The starting design is a nanobody modelled against the sulfurtransferase TusA, where it rests mainly on its CDR2 loop. Every structure and binding outcome here is a computed prediction, and none comes from an experiment.

Target: MSDMEPIESLDCVGLFCPQPLFQTREAIDGLKPGEILEMLSDDPAAEEDIKRFAKRTGNILLSFERLEDGVQRFLIKKKEE

Starting design: QVQLVESGGGSVQAGGSLRLSCAASGSVSSIHTMGWYRQAPGKQRELVAAIYRRGVTRYADFVKGRFTISRDNAKNTVYLQMNSLKPEDTAVYYCKADVMRGYRIIRLDPYWGQGTQVTVSS

This is the structural model for those sequences.
């Protein structure tokens, strides 16, 4: 079984705090409830920033994965309402 | 519109190697990610490996270290080098391409190949 499949992807590699968080929020705001965003980032701060964002907003961090070259992969599900 | 053609499947003994190929045609400049999934009888389809446009790779935990995904941009072809094969690797292997749609928000449209059988005997 694969992880849940995202319908959108946001590439934040090369961006630094606060840009990955800001762009993630903007992308999530455009999703329908239950839809999944993939976000990629190589900013060391992104892991904590996205975890806090998800907790604070009720959106669900489905997956966090460290890839090659310092790239982090996030799957974030838009909360149900 | 993207078409995917897999090749390279077959039968090998445990410990052997195979190299899968997936050639993409059509609107290939819009491909965000290409990858390999597999499905064994009675099981759900699962990720094996993926490669993004920027060249970053992902591997499922069960295949990391034995398989290598790579891409030849000139041929629009992605490869899966499969080493140290085990009977548990027996499955139909599918190529997938996620095609970008839109400008500001990158919507992903998935395309799948027809699959290629890999059989590993003990």
């Amino acid at each position: 079984m694969s992880d849940m499949e995202p319908i959108e992807s946001l590439d934040c590699v090369g961006l630094f705090c606060p840009q990955p968080l800001f762009q993630t929020r903007e992308a999530i705001d455009g999703l329908k409830p239950g839809e999944i965003l993939e976000m990629l980032s190589d900013d060391p701060a992104a892991e904590e920033d996205i975890k806090r964002f998800a907790k604070r907003t009720g959106n669900i961090l489905l997956s966090f994965e460290r890839l090659e070259d310092g790239v982090q992969r996030f799957l974030i599900k838009k909360k149900e309402e | 519109q993207v078409q995917l053609v897999e090749s390279g499947g077959g039968s090998v003994q445990a410990g052997g190697s195979l190299r899968l190929s997936c050639a993409a045609s059509g609107s290939v400049s819009s491909i965000h990610t290409m990858g390999w999934y597999r499905q064994a009888p009675g099981k759900q389809r699962e990720l094996v490996a993926a490669i993004y446009r920027r060249g970053v790779t992902r591997y499922a935990d069960f295949v990391k270290g034995r398989f290598t995904i790579s891409r030849d941009n000139a041929k629009n072809t992605v490869y899966l080098q499969m080493n140290s094969l085990k009977p548990e690797d027996t499955a139909v292997y599918y190529c997938k391409a996620d095609v970008m749609r839109g400008y500001r928000i990158i919507r992903l449209d998935p395309y799948w190949g027809q699959g290629t059988q890999v059989t590993v005997s003990s």

Numbering runs sequentially along each chain, without an antibody scheme. The binder's Y52, R54, V56 and R58 lie against the target's strands and adjoining loops, while L108 in CDR3 touches target I7. Substitutions are always in the binder, and each mutant is built on and compared with the baseline, the best design so far.

## Mutant 1

R54 forms a salt bridge with target D11 and leans on V13. R58 sits near the like charge of target R73, and R104 grazes target E26. How does R54Y/R58D/R104G bind compared with the baseline?

Result: It is predicted to bind more weakly, with no reliable pose. Removing three arginines may cost attraction to this acidic target, though no single substitution can be blamed.

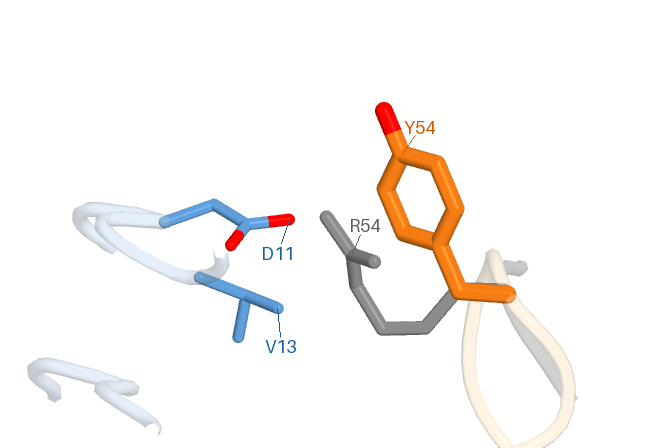
R54Y laid onto the baseline pose near target D11 and V13, with the old side chain gray, the new one orange and target residues blue. Dashes in these pictures mark polar contacts in a single prediction; the discussion ignores those that don't recur across predictions.

## Mutant 2

V56 rests on target L67 and V71, R58 lies against target R73, and I105 has no steady contact. Is it fair to call V56R/R58K/I105N a better binder?

Result: No, it is predicted to bind worse, and its placement is uncertain. A long, charged arginine may suit the hydrophobic patch less well than valine, while lysine keeps the positive charge at 58.

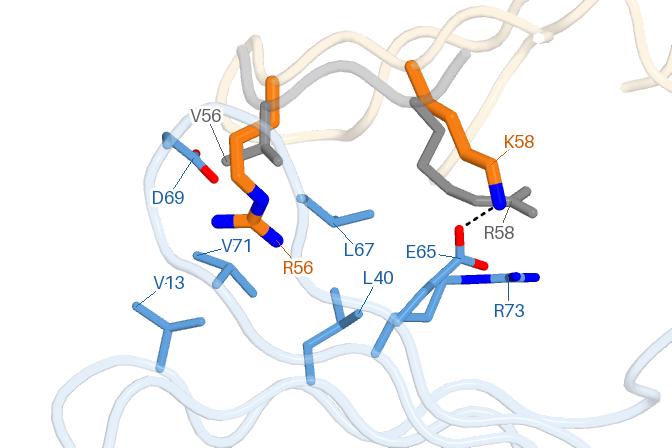
V56R and R58K with target L67, V71 and R73.

## Mutant 3

G55 brushes target E68, and R104 brushes target E26. Does G55I/R104Y gain or lose affinity?

Result: Neither; predicted affinity is about unchanged. Y104 settles against target E8, L10 and A27, and I55 skims E68 and D69. The binder's T57 gains a backbone hydrogen bond to target E68. Its R54 leaves target D11 and V13 as R53 moves against them, so gains and losses may cancel.

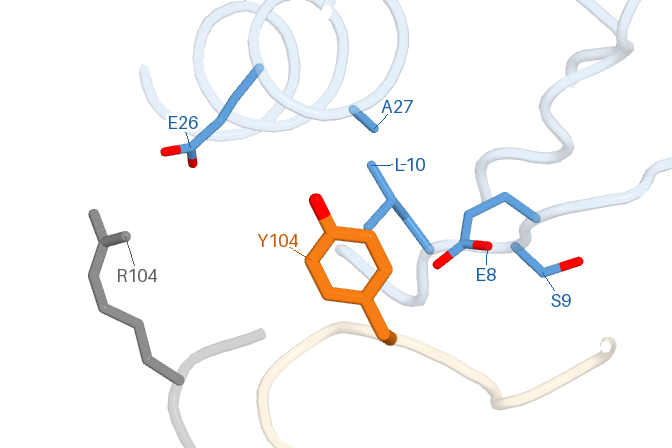
R104Y near target E8, L10, E26 and A27, with the old binder laid onto the new pose.

## Mutant 4

Y52 in CDR2 hydrogen-bonds to target E38 and R73 and lies on L40. Would Y52N outcompete the baseline?

Result: No, it is expected to lose, and no convincing pose emerges. Asparagine can hydrogen-bond, but probably lacks the reach and broad surface of the tyrosine ring.

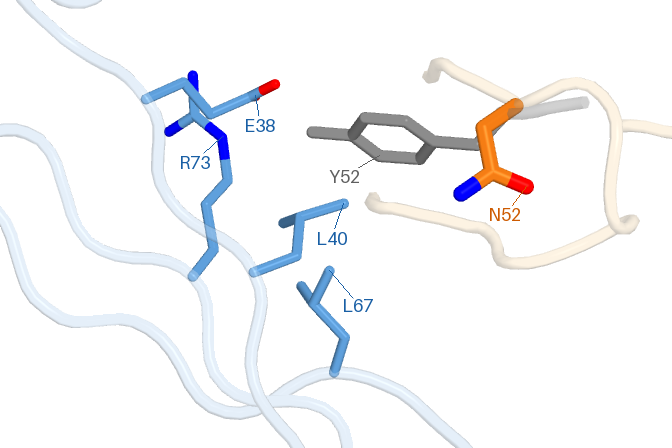
Y52N laid onto the baseline pose near target E38, L40 and R73.

## Mutant 5

I106 in CDR3 has no lasting contact with the target. How does I106L compare in binding?

Result: It is predicted to bind much as the baseline does. L106 just reaches target E8 and S9, and the binder's R107 meets target I7, apparently too little to matter in this pose.

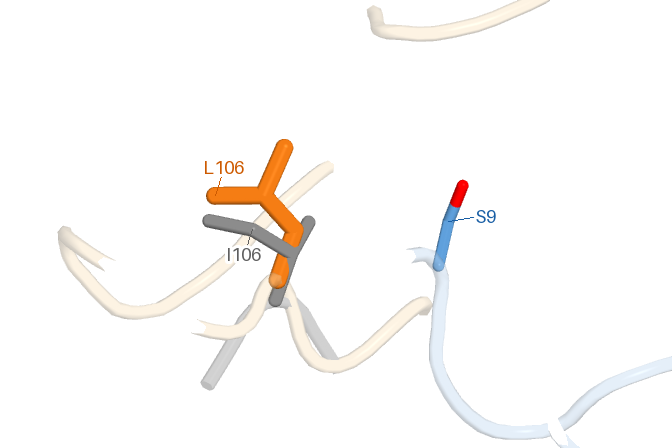
I106L beside target S9.

## Mutant 6

Y59 in CDR2 makes no steady contact either. Suppose someone claims that Y59F binds better: do the predictions agree?

Result: They disagree; the two look about equal. F59 also stays off the target, so the hydroxyl seems dispensable, although the binder's R107 again picks up target I7.

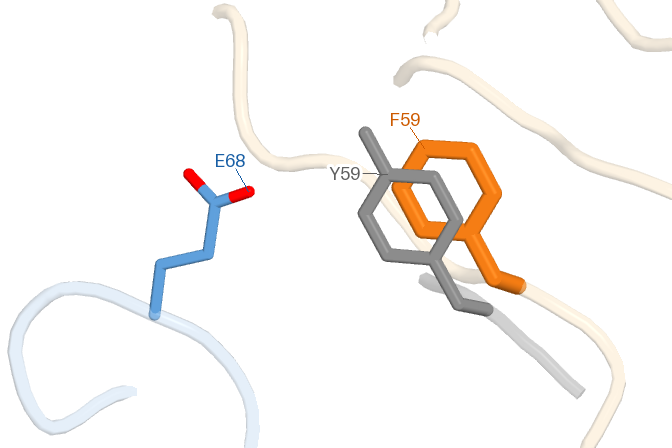
Y59F with target E68.

## Mutant 7

R54 contacts target D11 and V13, while D98 and I106 in CDR3 have no stable partners. Does affinity rise or fall with R54G/D98L/I106L?

Result: Predicted affinity rises, and this mutant becomes the baseline. The pose shifts. L106 pairs backbone to backbone with S9 on a target strand, L98 lies against target E5, and G54 only grazes target E68. The binder's H32 takes over the hydrogen bond to target E38 from Y52. Y52 now leans on target R73, leaving target L40 to the binder's R53.

I106L alone was neutral, so the gain seems to need at least one of the other substitutions. Removing an aspartate near target E5 may help CDR3 settle.

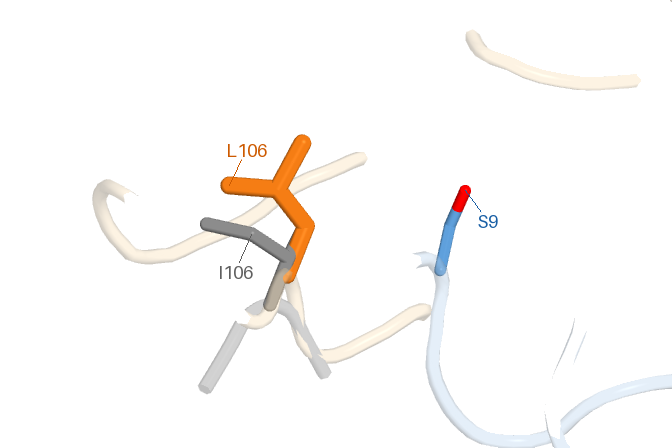
I106L and target S9.

## Mutant 8

In the shifted pose, R58 forms a salt bridge with target D3 and touches M4, while T57 has no regular contact. Would T57I/R58D beat the baseline in competition?

Result: Yes, the prediction favors it, and both substitutions are kept. I57 stays clear, and D58 only skims target S2 and M4. The binder's L47 gains target S2 and its I105 gains target E26, while its R53 loses its hold on target L40. These contacts do not readily explain a gain that comes despite a lost salt bridge.

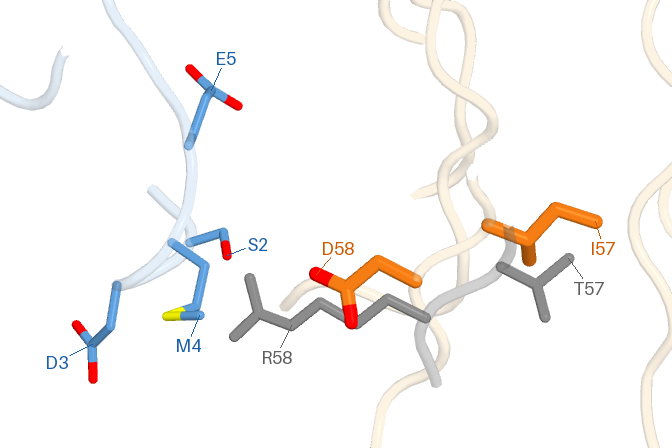
T57I and R58D near target S2, D3, M4 and E5.

## Mutant 9

Y52 now rests on target P6, and R104 forms a salt bridge with E26 on a target helix. How does Y52G/R104S bind relative to the baseline?

Result: Predicted binding is far weaker, with no dependable pose. A ring and a charge pair disappear together, and either loss could contribute.

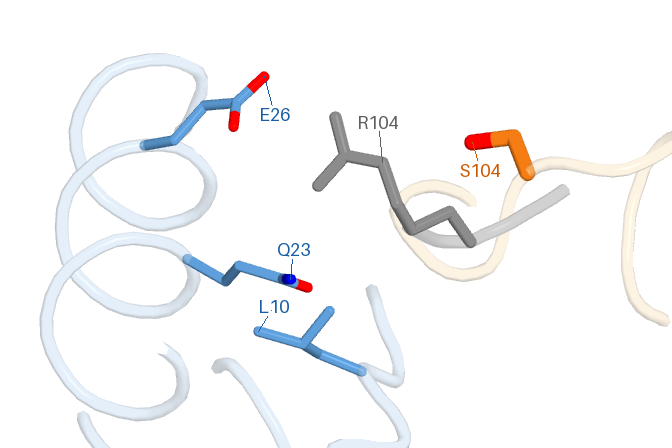
R104S laid onto the baseline pose near target L10, Q23 and E26.

## Mutant 10

V56 sits against target L67 and R73, and I105 against target E8, E26 and A27. Does the claim that V56I/I105L is a better binder hold?

Result: No, it is modelled as worse. I56 contacts target E65 and L67, L105 trades target E26 for L10, and the binder's R104 loses its salt bridge to E26. Even conservative swaps seem able to disturb a neighbor.

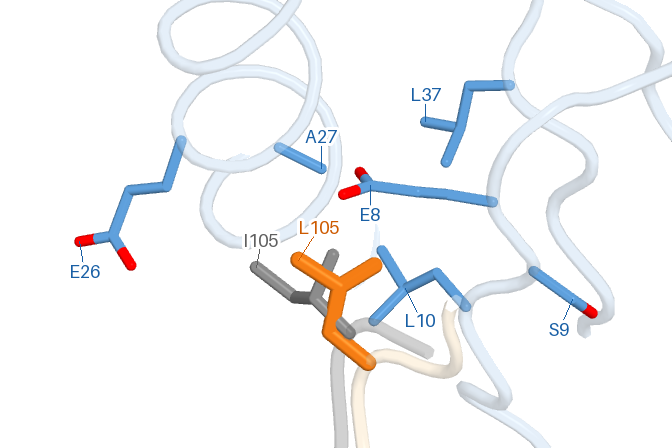
I105L among target E8, L10, E26 and A27.

## Mutant 11

V56 touches target L67 and R73, L98 lies on target E5, and L106 pairs with the backbone of target S9. Is affinity gained or lost with V56I/L98D/L106I?

Result: Much predicted affinity is lost, and the pose becomes uncertain. Aspartate may repel target E5, and isoleucine may fit the shifted CDR3 less well, but the effects are not separated.

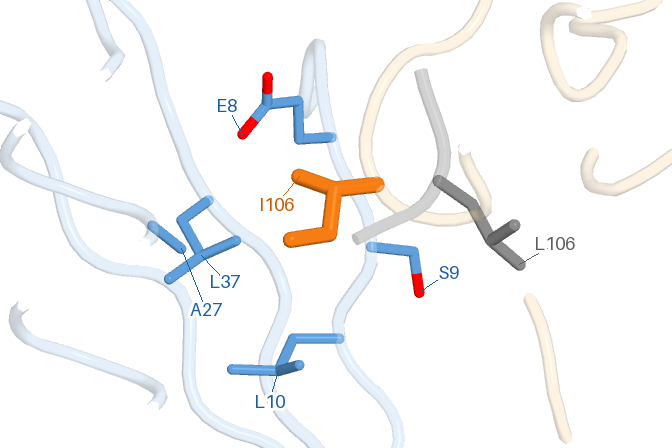
L106I laid onto the baseline pose near target E8, S9 and L10.

## Mutant 12

D58 skims target S2 and M4. L108 spans target P6, I7, E8 and S9, with a backbone hydrogen bond to I7. Would D58E/L108T outcompete the baseline?

Result: No, it is expected to lose by a wide margin. The pose shifts, E58 has no steady contact, and T108 scarcely reaches target I7. The binder's H32 switches from target E38 to D11 and its Y52 returns to target L40, while its Y37 and L47 lose target E5 and S2. Threonine may be too small and polar to hold this stretch.

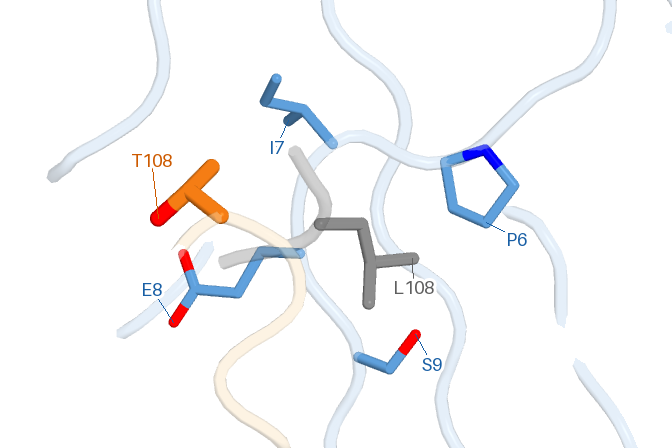
L108T beside target P6, I7, E8 and S9.

## Mutant 13

H32 in CDR1 hydrogen-bonds to target E38, and Y52 lies on target P6. How does binding by H32S/Y52L compare?

Result: It is predicted to be much weaker, and no placement is trustworthy. Serine may fall short of target E38, and leucine lacks a flat ring to lay against proline.

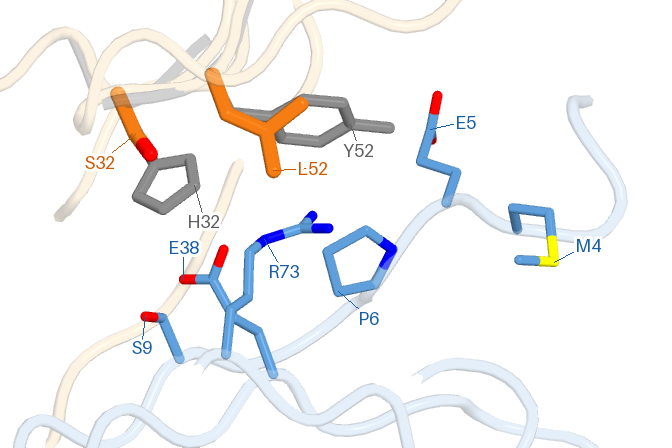
H32S and Y52L laid onto the baseline pose near target P6, E38 and R73.

## Mutant 14

L106 and L108 make backbone hydrogen bonds to target S9 and I7, and L108 covers target P6 through S9. Would you agree that L106Y/L108Y binds better?

Result: The prediction disagrees; it is far worse and finds no reliable pose. Two bulky rings may keep the backbones from approaching closely enough to pair.

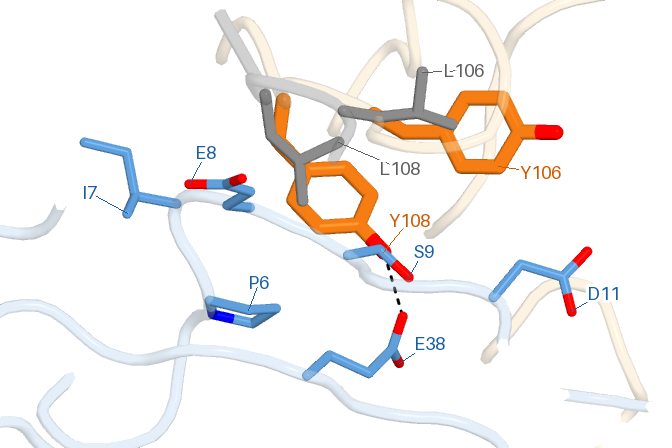
L106Y and L108Y with target P6, I7, E8 and S9.

## Mutant 15

I105 nestles against target E8, E26 and A27. Does I105L alone gain or lose affinity?

Result: It loses predicted affinity. As in mutant 10, L105 swaps target E26 for L10, and the binder's R104 loses its salt bridge. The binder's L47 also leaves target S2. This substitution is thus sufficient for a loss, perhaps because isoleucine's branching helps position R104.

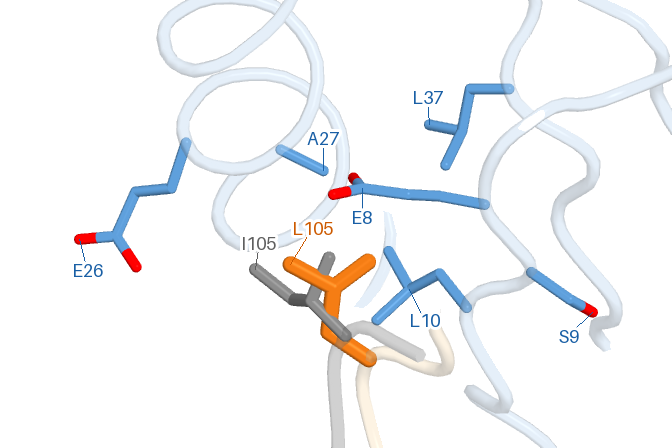
I105L with target E8, L10, E26 and A27.

## Mutant 16

G54 in CDR2 has no steady contact. Would G54R, restoring the starting residue, win against the baseline?

Result: Yes, it is predicted to win, and it becomes the baseline. R54 now lies along target L67 and V71 and forms a salt bridge with D69, instead of its original partner D11. Its long chain and charged tip appear well matched to a hydrophobic patch bordered by an acid.

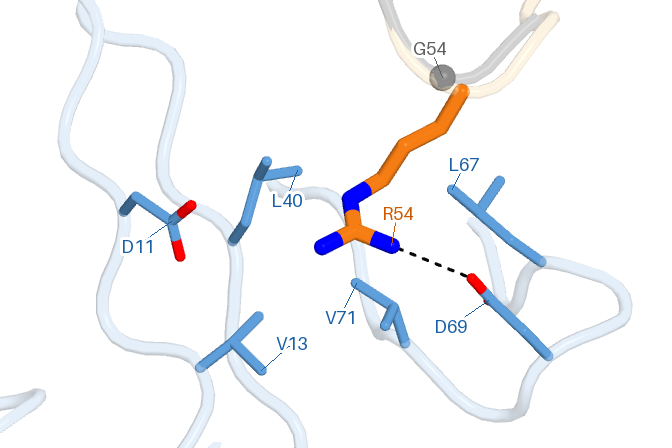
G54R near target L67, D69 and V71.

## Mutant 17

I57 stays off the target, while L98 rests on target E5. How does I57T/L98D bind compared with the baseline?

Result: It is predicted to bind far more weakly. Neither new residue makes a steady contact. Position 98 is the likelier cause, since it loses its contact and brings a negative charge near target E5, but an indirect effect of 57 remains possible.

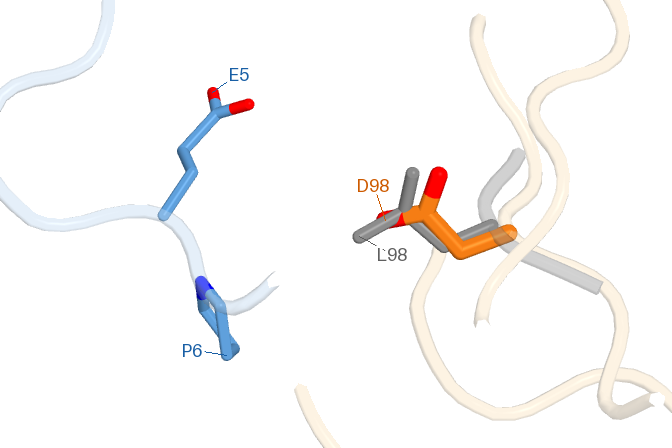
L98D near target E5 and P6.

## Mutant 18

H32 bonds to target E38, and V56 touches target L67 and R73. R107 lies on target I7 and forms salt bridges with E8 and E35. Is H32V/V56Q/R107H the better binder?

Result: No, it is computed to be much worse, without a credible pose. Valine cannot replace histidine's hydrogen bond, glutamine adds polarity beside target L67, and a mostly neutral histidine is a poor substitute for arginine. Any of these could matter.

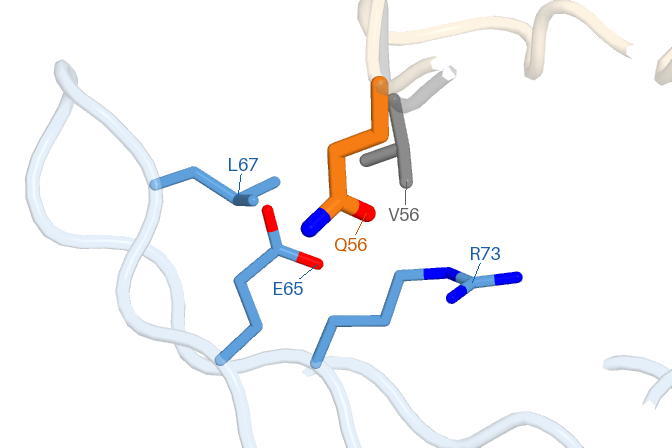
V56Q laid onto the baseline pose near target E65, L67 and R73.

## Mutant 19

R53 grazes target D11 and L40, R104 bonds to target Q23 and E26, and L106 pairs with target S9. Does R53S/R104D/L106S gain or lose affinity?

Result: It loses a great deal of predicted affinity, and its placement is unresolved. D104 would face the like charge of target E26, and serine at 106 may support the backbone pairing poorly, though neither is tested alone.

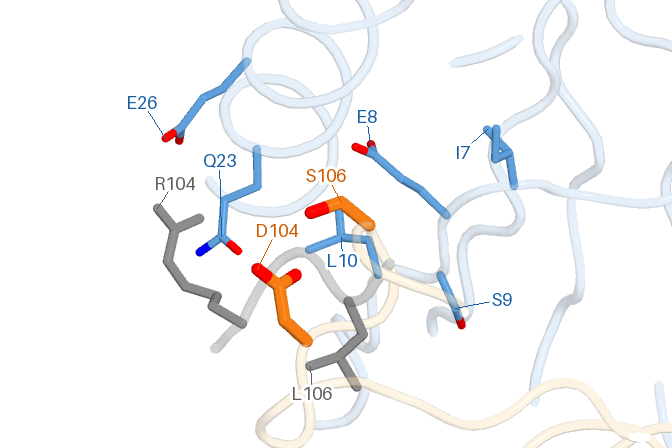
R104D and L106S laid onto the baseline pose near target S9, Q23 and E26.

## The best design and what TusA favors

Mutant 16 is the best overall, with a confidently modelled interface and far better predicted binding than the start. It carries T57I/R58D/D98L/I106L, with position 54 back to arginine.

Final design: QVQLVESGGGSVQAGGSLRLSCAASGSVSSIHTMGWYRQAPGKQRELVAAIYRRGVIDYADFVKGRFTISRDNAKNTVYLQMNSLKPEDTAVYYCKALVMRGYRILRLDPYWGQGTQVTVSS

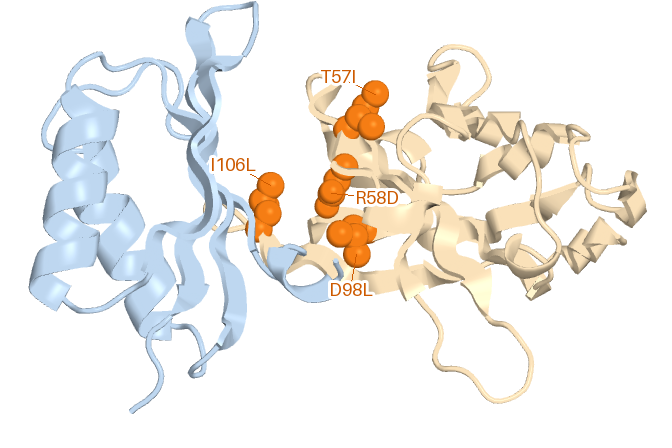
The whole final complex, with the target pale blue, the binder pale orange and side chains that differ from the start as orange spheres.

The predictions favor a CDR3 that runs along target P6 to S9, with leucines at 106 and 108 pairing their backbones with the target's. Isoleucine suits 105 better than leucine. Positive side chains meet the surrounding acids: K96 pairs with target E5, R104 with target E26, and R107 with target E8 and E35. Target E5 also takes a hydrogen bond from framework Y37 and lies against the uncharged L98.

Outside CDR3, the favored design has H32 hydrogen-bonding to target E38, an aromatic Y52 on target P6 and R73, a compact V56 against target L67, and R54 reaching target D69. I57 and D58 help as a pair, for unclear reasons.

The predictions argue against replacing the ring at 52 and against leucine at 105. With less certainty, because these substitutions come in combinations, they also disfavor acids at 98 or 104, small polar or bulky aromatic residues at 106 and 108, and larger side chains at 56.